Stepwise edits to a nanobody against a Roseibium LprI family protein

The starting design is a 115-residue nanobody (VHH) that has no reliably predicted way of sitting on its target, a lysozyme inhibitor LprI family protein from Roseibium, possibly represented here by one domain. All structures and effects described are computed, not measured by experiment.

Target sequence: MFKPQILALFCLSTAWALSAEAQDVRYSDQPLEACLQGATTAIEEQGCIGLASQACQDANDLGGTTVGMVACGGKEAEFWDRKLNEIYGSLVKKAEANDREMKEIGATVPLILPALRDMQRAWITYRDRTCDYEYSQWGGGTGGGPASVACQSRMTALQYIYLKHSWPFDN

Starting design: QVQLVESGGGLVQAGGSLRLSCAASGFTFRIILLAWYRQAPGKEREWVAAIIPFSDEIKYADSVKGRFTISRDNAKNTVYLQMNSLKPEDTAVYYCYVRSRDKYWGQGTQVTVSA

Modelled complex:
Amino acid sequence: MFKPQILALFCLSTAWALSAEAQDVRYSDQPLEACLQGATTAIEEQGCIGLASQACQDANDLGGTTVGMVACGGKEAEFWDRKLNEIYGSLVKKAEANDREMKEIGATVPLILPALRDMQRAWITYRDRTCDYEYSQWGGGTGGGPASVACQSRMTALQYIYLKHSWPFDN
Amino acid sequence: QVQLVESGGGLVQAGGSLRLSCAASGFTFRIILLAWYRQAPGKEREWVAAIIPFSDEIKYADSVKGRFTISRDNAKNTVYLQMNSLKPEDTAVYYCYVRSRDKYWGQGTQVTVSA
Repeated sequence: MFKPQILALFCLSTAWALSAEAQDVRYSDQPLEACLQGATTAIEEQGCIGLASQACQDANDLGGTTVGMVACGGKEAEFWDRKLNEIYGSLVKKAEANDREMKEIGATVPLILPALRDMQRAWITYRDRTCDYEYSQWGGGTGGGPASVACQSRMTALQYIYLKHSWPFDN
Repeated sequence: QVQLVESGGGLVQAGGSLRLSCAASGFTFRIILLAWYRQAPGKEREWVAAIIPFSDEIKYADSVKGRFTISRDNAKNTVYLQMNSLKPEDTAVYYCYVRSRDKYWGQGTQVTVSA
């Protein structure tokens, strides 16, 4: 797999470390996989966000509690993190191949790979600050945990959807 | 369906000229690179000439500079390779190459330059 330490896309491990001990929940990616399989546009894909977390909350006695919401939401956030890492890795390979080809023919066009990496690094910072801002709005209340996890899940899913449709040669 | 239709290959004596054509059709994505490659018997495929439409850059391999000219018809998605002062070393199968989202290759056209 990719070896750049930019795989800090695994920030879910840090989010897990910031919360109370994780709860075991019955969780499945299937609602998201089914929804995404049926979606063809970015708008339709956005409609899939939250489906696995909600199904997880419905399937567990703890699902209506703050702890259960965090556990279920965390599982969905892990799904989106895997999807994001997959599409980002695919784009890195495409960008490397493009940049190599242009260098071989002596072209002076801008390089794609550095721009892709810089954008994704900036996005990681933007996601973290955005979710900190949304967390802070709870004033220390118990809703902050679920809000932060939902924010991380949503932001990661939206970035995945953006990257999936961003390669300019795939219109 | 993407199609690349090459023409213009053949047998020519050293010092002669040939003009290759490649008509590209069926593309639904932007064309990023138009190029000719060649592959001589027992050798790896090598880049010969390229056009980058967005920048209007035209590039040539050192082995063909001054002898070959790549051009395009602005409306027809057709790329040409004018090959002058041909040498036996230019003998190869010449491939049209178009890159958009994916890489597309023509079937190739044989160019044979006799001594």

Residues are numbered sequentially along each chain, not by an antibody scheme. Each round edits the best design so far, called the template.

Round 1 makes Y97D and S100D in CDR3, and the predicted call is that binding is down. Two acidic side chains replace an aromatic ring and a small hydroxyl group. Neither design docks convincingly, so no contact explains the drop, and the template stays.

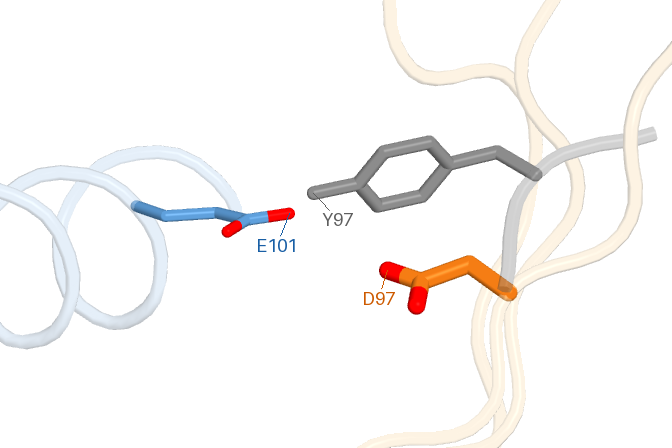
Y97D beside target Glu101, with the old side chain gray, the new one orange and target residues blue. Dashes in these pictures mark polar contacts in a single prediction; a bond that most other predictions lack is treated as absent in the text.

Round 2 combines F29W and I32L in CDR1 with I52R in CDR2. Modelled engagement of the target wanes. The edits enlarge a ring, reshape a hydrophobic side chain and add a positive charge, but the placement remains too uncertain to suggest a cause. They are dropped.

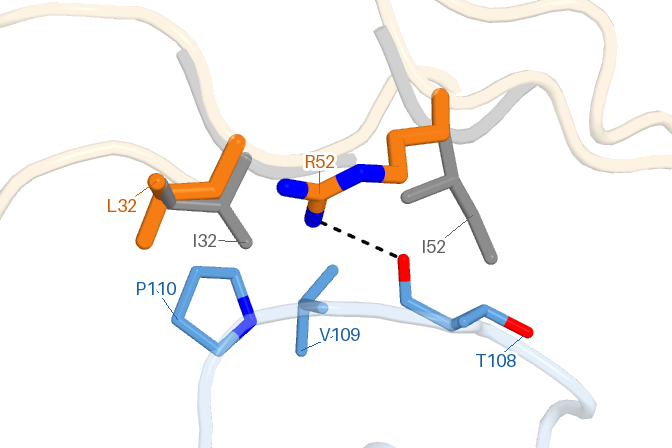
I52R and I32L near target Thr108, Val109 and Pro110, with the old binder laid onto the new pose.

For the round 3 variant, I52T in CDR2 with R101S in CDR3, predicted affinity holds about steady. Both positions become smaller and carry a hydroxyl, yet the nanobody still finds no definite seat. The template is unchanged.

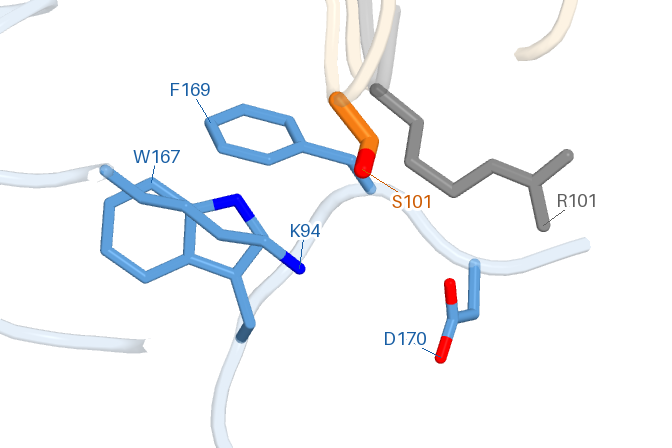
R101S with target Lys94, Trp167, Phe169 and Asp170.

For R99Y and K103L in round 4, the model expects binding to fall. CDR3 trades two positive charges for an aromatic and an aliphatic side chain. With no dependable interface to inspect, the reason is unclear, and neither edit is kept.

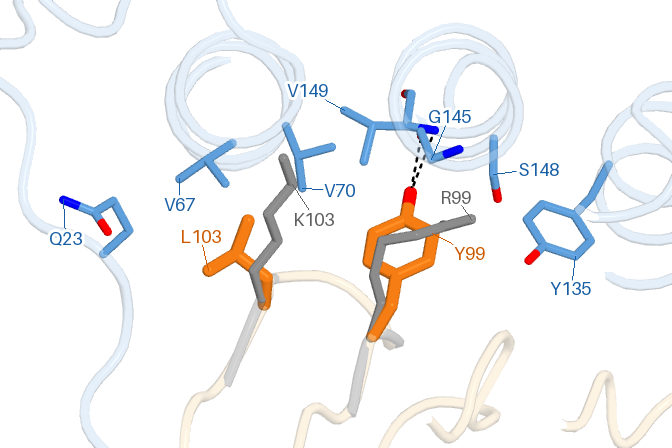
R99Y and K103L near target Val67, Val70, Tyr135 and Val149, with the old binder laid onto the new pose.

With F29Y in CDR1 and S55M in CDR2 introduced in round 5, computed affinity stays roughly level. An added ring hydroxyl and a longer, more hydrophobic side chain leave the docking unresolved. The starting design remains the template.

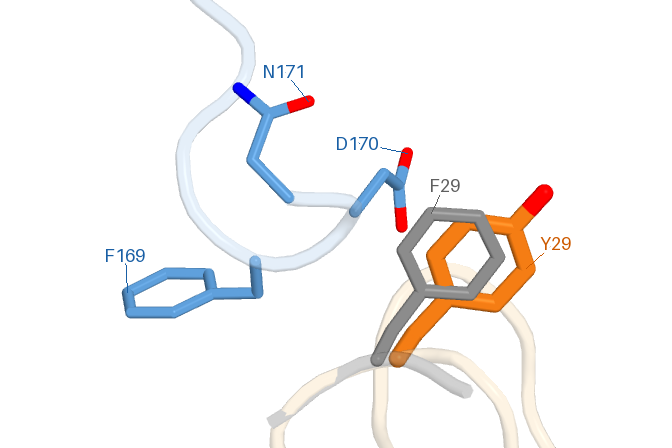
F29Y with target Phe169, Asp170 and Asn171.

Round 6 sets F29W with L33F against the template, and predicted binding is inferior. Both edits add aromatic bulk to CDR1, but no trustworthy pose shows what that bulk meets. The pair is discarded.

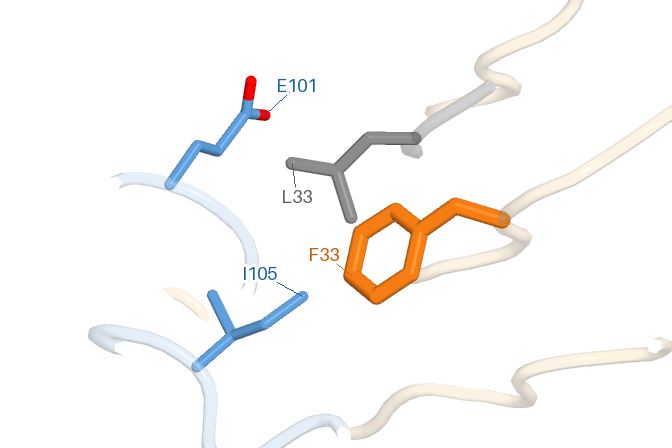
L33F with target Glu101 and Ile105.

Round 7 rewrites CDR2 with I52V, P53V and F54G, and the computed call is that binding is up. A credible pose appears, in which binder Val52 rests against target Met102 while Val53 and Gly54 make no lasting contact. Exchanging a rigid proline and a bulky phenylalanine for valine and glycine may let the loop settle, although no single edit can be credited. All three enter the template.

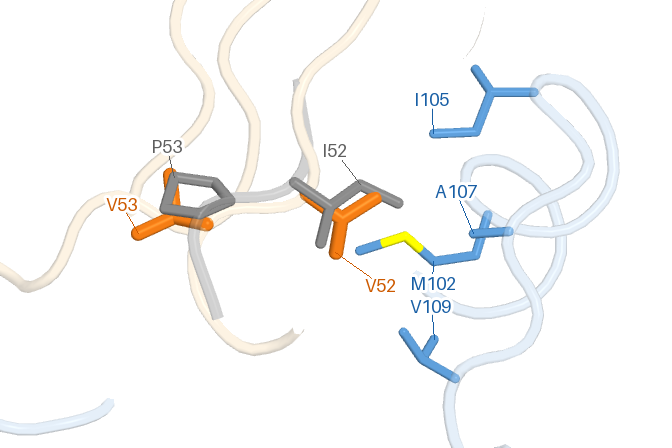
I52V and P53V with target Met102, Ile105, Ala107 and Val109.

Round 8 pairs L33E in CDR1 with E57R in CDR2. Predicted engagement wanes sharply, and the pose becomes unreliable. In the template, Leu33 lies against target Glu101 and Ile105, while Glu57 touches target Ala107 and hydrogen-bonds to both backbone and side chain of target Thr108. A carboxylate at 33 would face a like charge and a hydrophobic surface, and arginine at 57 cannot accept hydrogen bonds as glutamate does. Either could be responsible, and both are rejected.

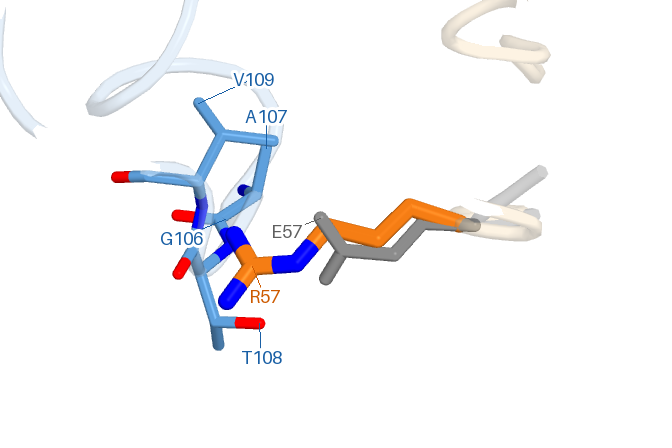
E57R near target Gly106, Ala107, Thr108 and Val109, with the variant laid onto the earlier design's pose.

For the round 9 variant, Y97H with K103T in CDR3, modelled affinity improves. His97 keeps the hydrogen bond that tyrosine made to target Glu101, with less packing, and Thr103 gives up the lysine's glancing contact with that residue. Elsewhere, framework Tyr37 gains a hydrogen bond to target Glu101 and binder Asp102 forms a salt bridge with target Lys94, while binder Arg99 loses its bond to target Asn98. The smaller side chains may leave their neighbours room to pair up. Both edits are carried forward.

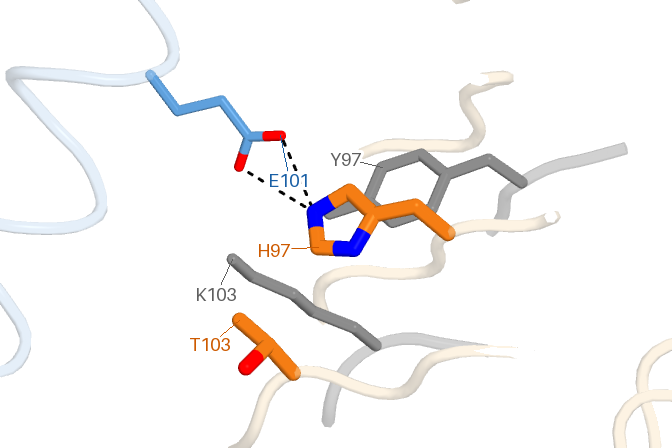
Y97H and K103T with target Glu101.

For F29S, D56G and H97Y in round 10, the model expects binding to fall. Binder Phe29 had packed against target Pro168 and made a backbone hydrogen bond to target Asn171, whereas serine only grazes the proline. Position 56 has no steady partner either way. Tyr97 again bonds to and packs against target Glu101, and binder Arg99 regains its bond to target Asn98. The thinner CDR1 contact plausibly outweighs these returns, and the template stands.

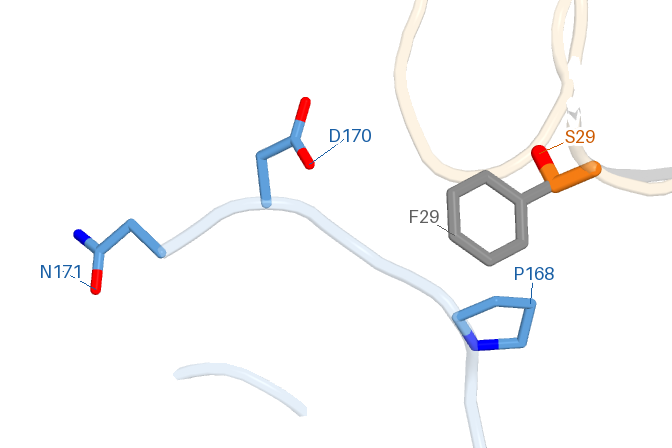
F29S with target Pro168, Asp170 and Asn171.

With T28M and F29E introduced into CDR1 in round 11, predicted affinity rises. Thr28 only brushed target Asp170 and Asn171, but Met28 lies against target Phe169 and forms a backbone-to-backbone hydrogen bond with Asp170. Glu29 leaves target Pro168 and Asn171 to pack against Trp167 and Phe169. Binder Arg30 now adds backbone hydrogen bonds to target Trp167 and Pro168.

CDR1 thus appears to fit more closely along the target's C-terminal loop. Binder Arg101 also loses an unfavorable closeness to target Lys94, although Val52 and Glu57 in CDR2 give up some packing. Both edits join the template.

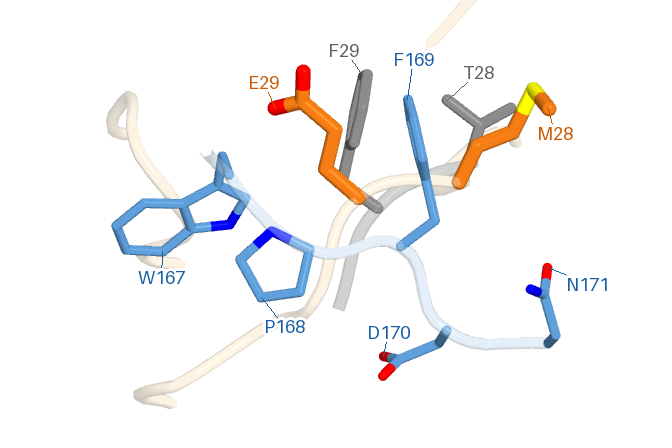
F29E and T28M with target Trp167, Pro168, Phe169, Asp170 and Asn171.

Round 12 compares R30Y, L33Q and R99S with the template, and predicted binding is far inferior, with no dependable pose. Binder Arg30 had lain against target Pro168 and Asp170, Leu33 against target Glu101, Met102 and Ile105, and Arg99 against target Asn98 while forming a salt bridge with Glu101. Glutamine probably suits the largely hydrophobic patch poorly, and serine has neither the reach nor the charge for the bridge. None is retained.

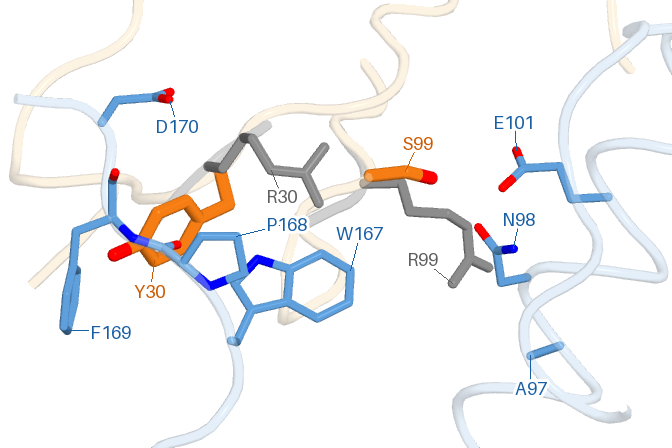
R30Y and R99S near target Asn98, Glu101, Trp167, Pro168 and Asp170, with the variant laid onto the earlier design's pose.

Round 13 places S100R and D102Y in CDR3, and the modelled call is that binding is far down. The docking again becomes uncertain. Binder Ser100 had hydrogen-bonded to target Trp167, and Asp102 had formed a salt bridge with target Lys94. Tyrosine removes the negative partner of that lysine, while arginine adds bulk and positive charge nearby, a likely poor combination. The template is kept.

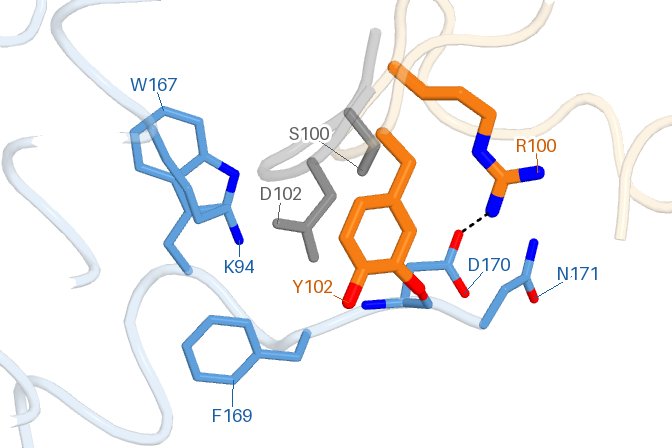
D102Y and S100R with target Lys94, Trp167, Phe169 and Asp170.

Round 14 combines L33Y, R99Q and R101Y. Computed engagement wanes greatly, leaving no reliable placement. Besides altering the Leu33 patch and removing the Arg99 charge, this replaces binder Arg101, which lay along target Leu91, Lys94 and Trp167 and hydrogen-bonded to target Ser166 and the backbone of Leu163. A rigid ring is unlikely to copy that mix of long-chain packing and multiple bonds. All three edits are set aside.

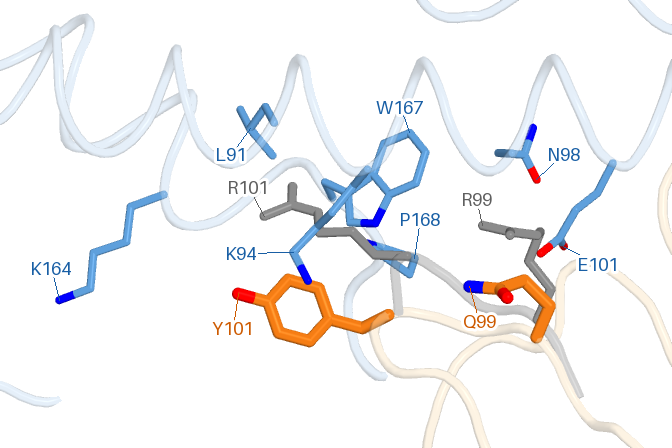
R101Y and R99Q with target Leu91, Lys94, Asn98, Glu101 and Trp167.

For the round 15 variant, R99T with S100N, predicted affinity declines steeply. Binder Thr99 scarcely reaches target Asn98 and Glu101, so the salt bridge is gone, and Asn100 skims target Trp167 without the serine's hydrogen bond. Binder Met28 and Glu29 also lose contacts with the C-terminal loop. New packing by binder Ala50 and Val52 apparently cannot compensate, and the template stays.

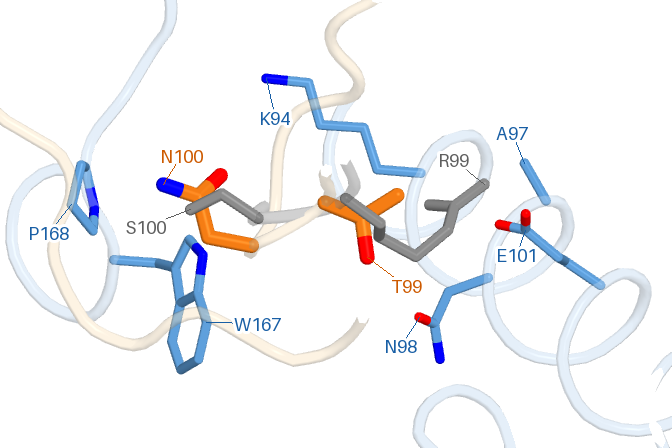
R99T and S100N with target Lys94, Asn98, Glu101, Trp167 and Pro168.

For E29G, S55R and R99G in round 16, the model expects binding to fall. Binder Gly29 only grazes the target's C-terminal loop, Gly99 has no steady partner, and Met28 loses its hold. Arg55 gains a hydrogen bond to the backbone of target Thr108, but binder Glu57 loses its own, so this looks like an exchange. Binder Phe27 picks up target Phe169, perhaps cushioning the loss. The edits are dropped.

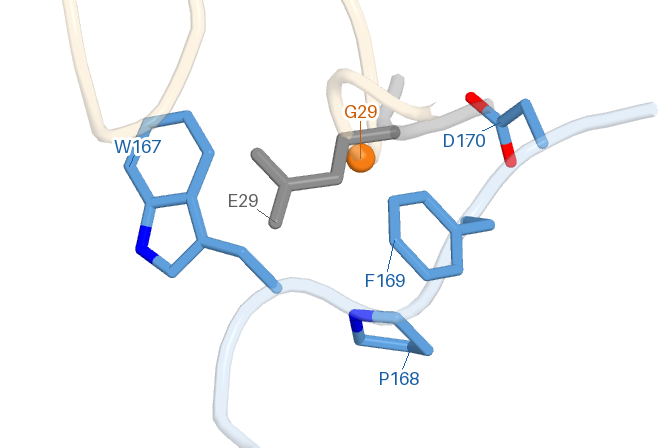
E29G with target Trp167, Pro168, Phe169 and Asp170.

With E29D, R30Y and R99K introduced in round 17, computed affinity falls markedly. The pose shifts, and binder Lys99 keeps the salt bridge to target Glu101 and hydrogen-bonds to Asn98. However, neither the shorter Asp29 nor Tyr30 stays in contact with the target, and binder Met28 and Ile32 also lose contacts. Disengagement of CDR1 is the likelier cause, and the template is unchanged.

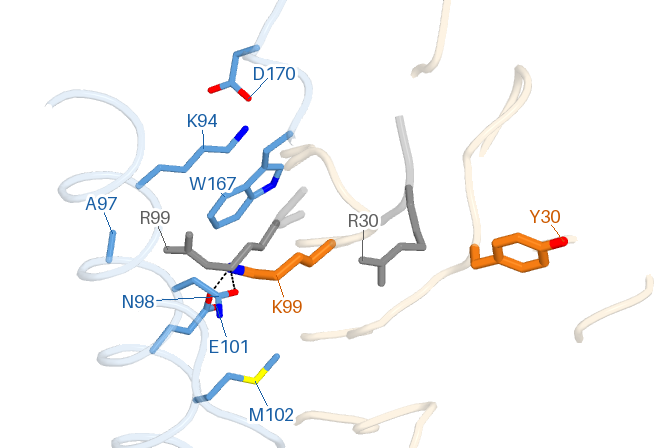
R99K and R30Y with target Asn98, Glu101, Met102, Trp167 and Asp170.

Round 18 sets I31V with K59S against the template, and predicted binding is far inferior. Position 31 in CDR1 loses a faint contact with target Asp170, and the hydrogen bond from position 59 in CDR2 moves from the backbone of target Gly106 to that of Ile105. These local changes hardly explain so large a drop, but binder Met28 and Glu29 again lose C-terminal loop contacts. Neither edit is kept.

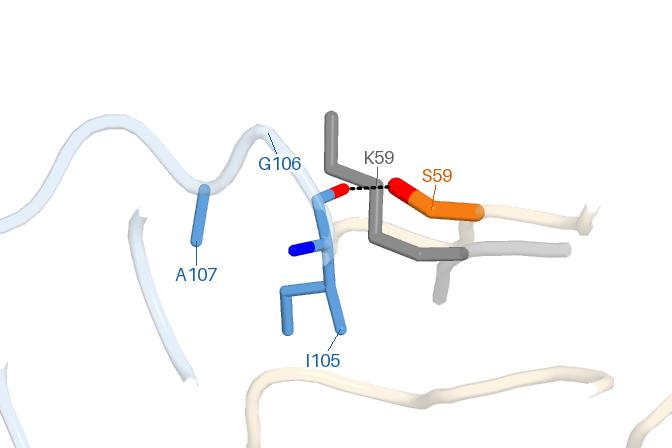
K59S with target Ile105, Gly106 and Ala107.

The best design overall is that of round 11, carrying T28M, F29E, I52V, P53V, F54G, Y97H and K103T. It has a confidently modelled interface and is predicted to bind far better than the start.

Final design: QVQLVESGGGLVQAGGSLRLSCAASGFMERIILLAWYRQAPGKEREWVAAIVVGSDEIKYADSVKGRFTISRDNAKNTVYLQMNSLKPEDTAVYYCHVRSRDTYWGQGTQVTVSA

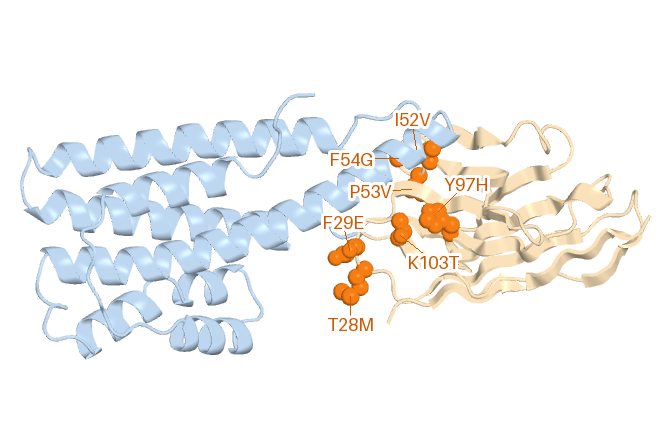
The whole final complex, with the target pale blue, the binder pale orange and side chains that differ from the start as orange spheres.

The predictions favor a binder that spans the target's helix from Leu91 to Ile105 and its C-terminal loop, though grouped edits leave individual preferences inferred. On the helix, target Glu101 is best served by hydrogen-bonding rings at binder positions 37 and 97 and a long positive side chain at 99, and target Lys94 by an acid at 102. Target Met102 and Ile105 take hydrophobic cover from binder Ile32, Leu33 and Trp47. Just beyond, binder Lys59 and Glu57 bond to target Gly106 and Thr108, in a CDR2 that fares better with Val52, Val53 and Gly54.

At the C-terminal loop, the models favor side chains long enough to pack on target Trp167, Pro168 and Phe169, as binder Met28, Glu29 and Arg30 do while CDR1 makes backbone hydrogen bonds. They also favor a small serine at 100 beside target Trp167, and arginine at 101 bridging helix and loop. They argue against polar or aromatic replacements for Leu33, short side chains at 29, tyrosine at 30, loss of charge at 99 or 102, and edits that loosen CDR1 from the loop, even when new contacts appear elsewhere.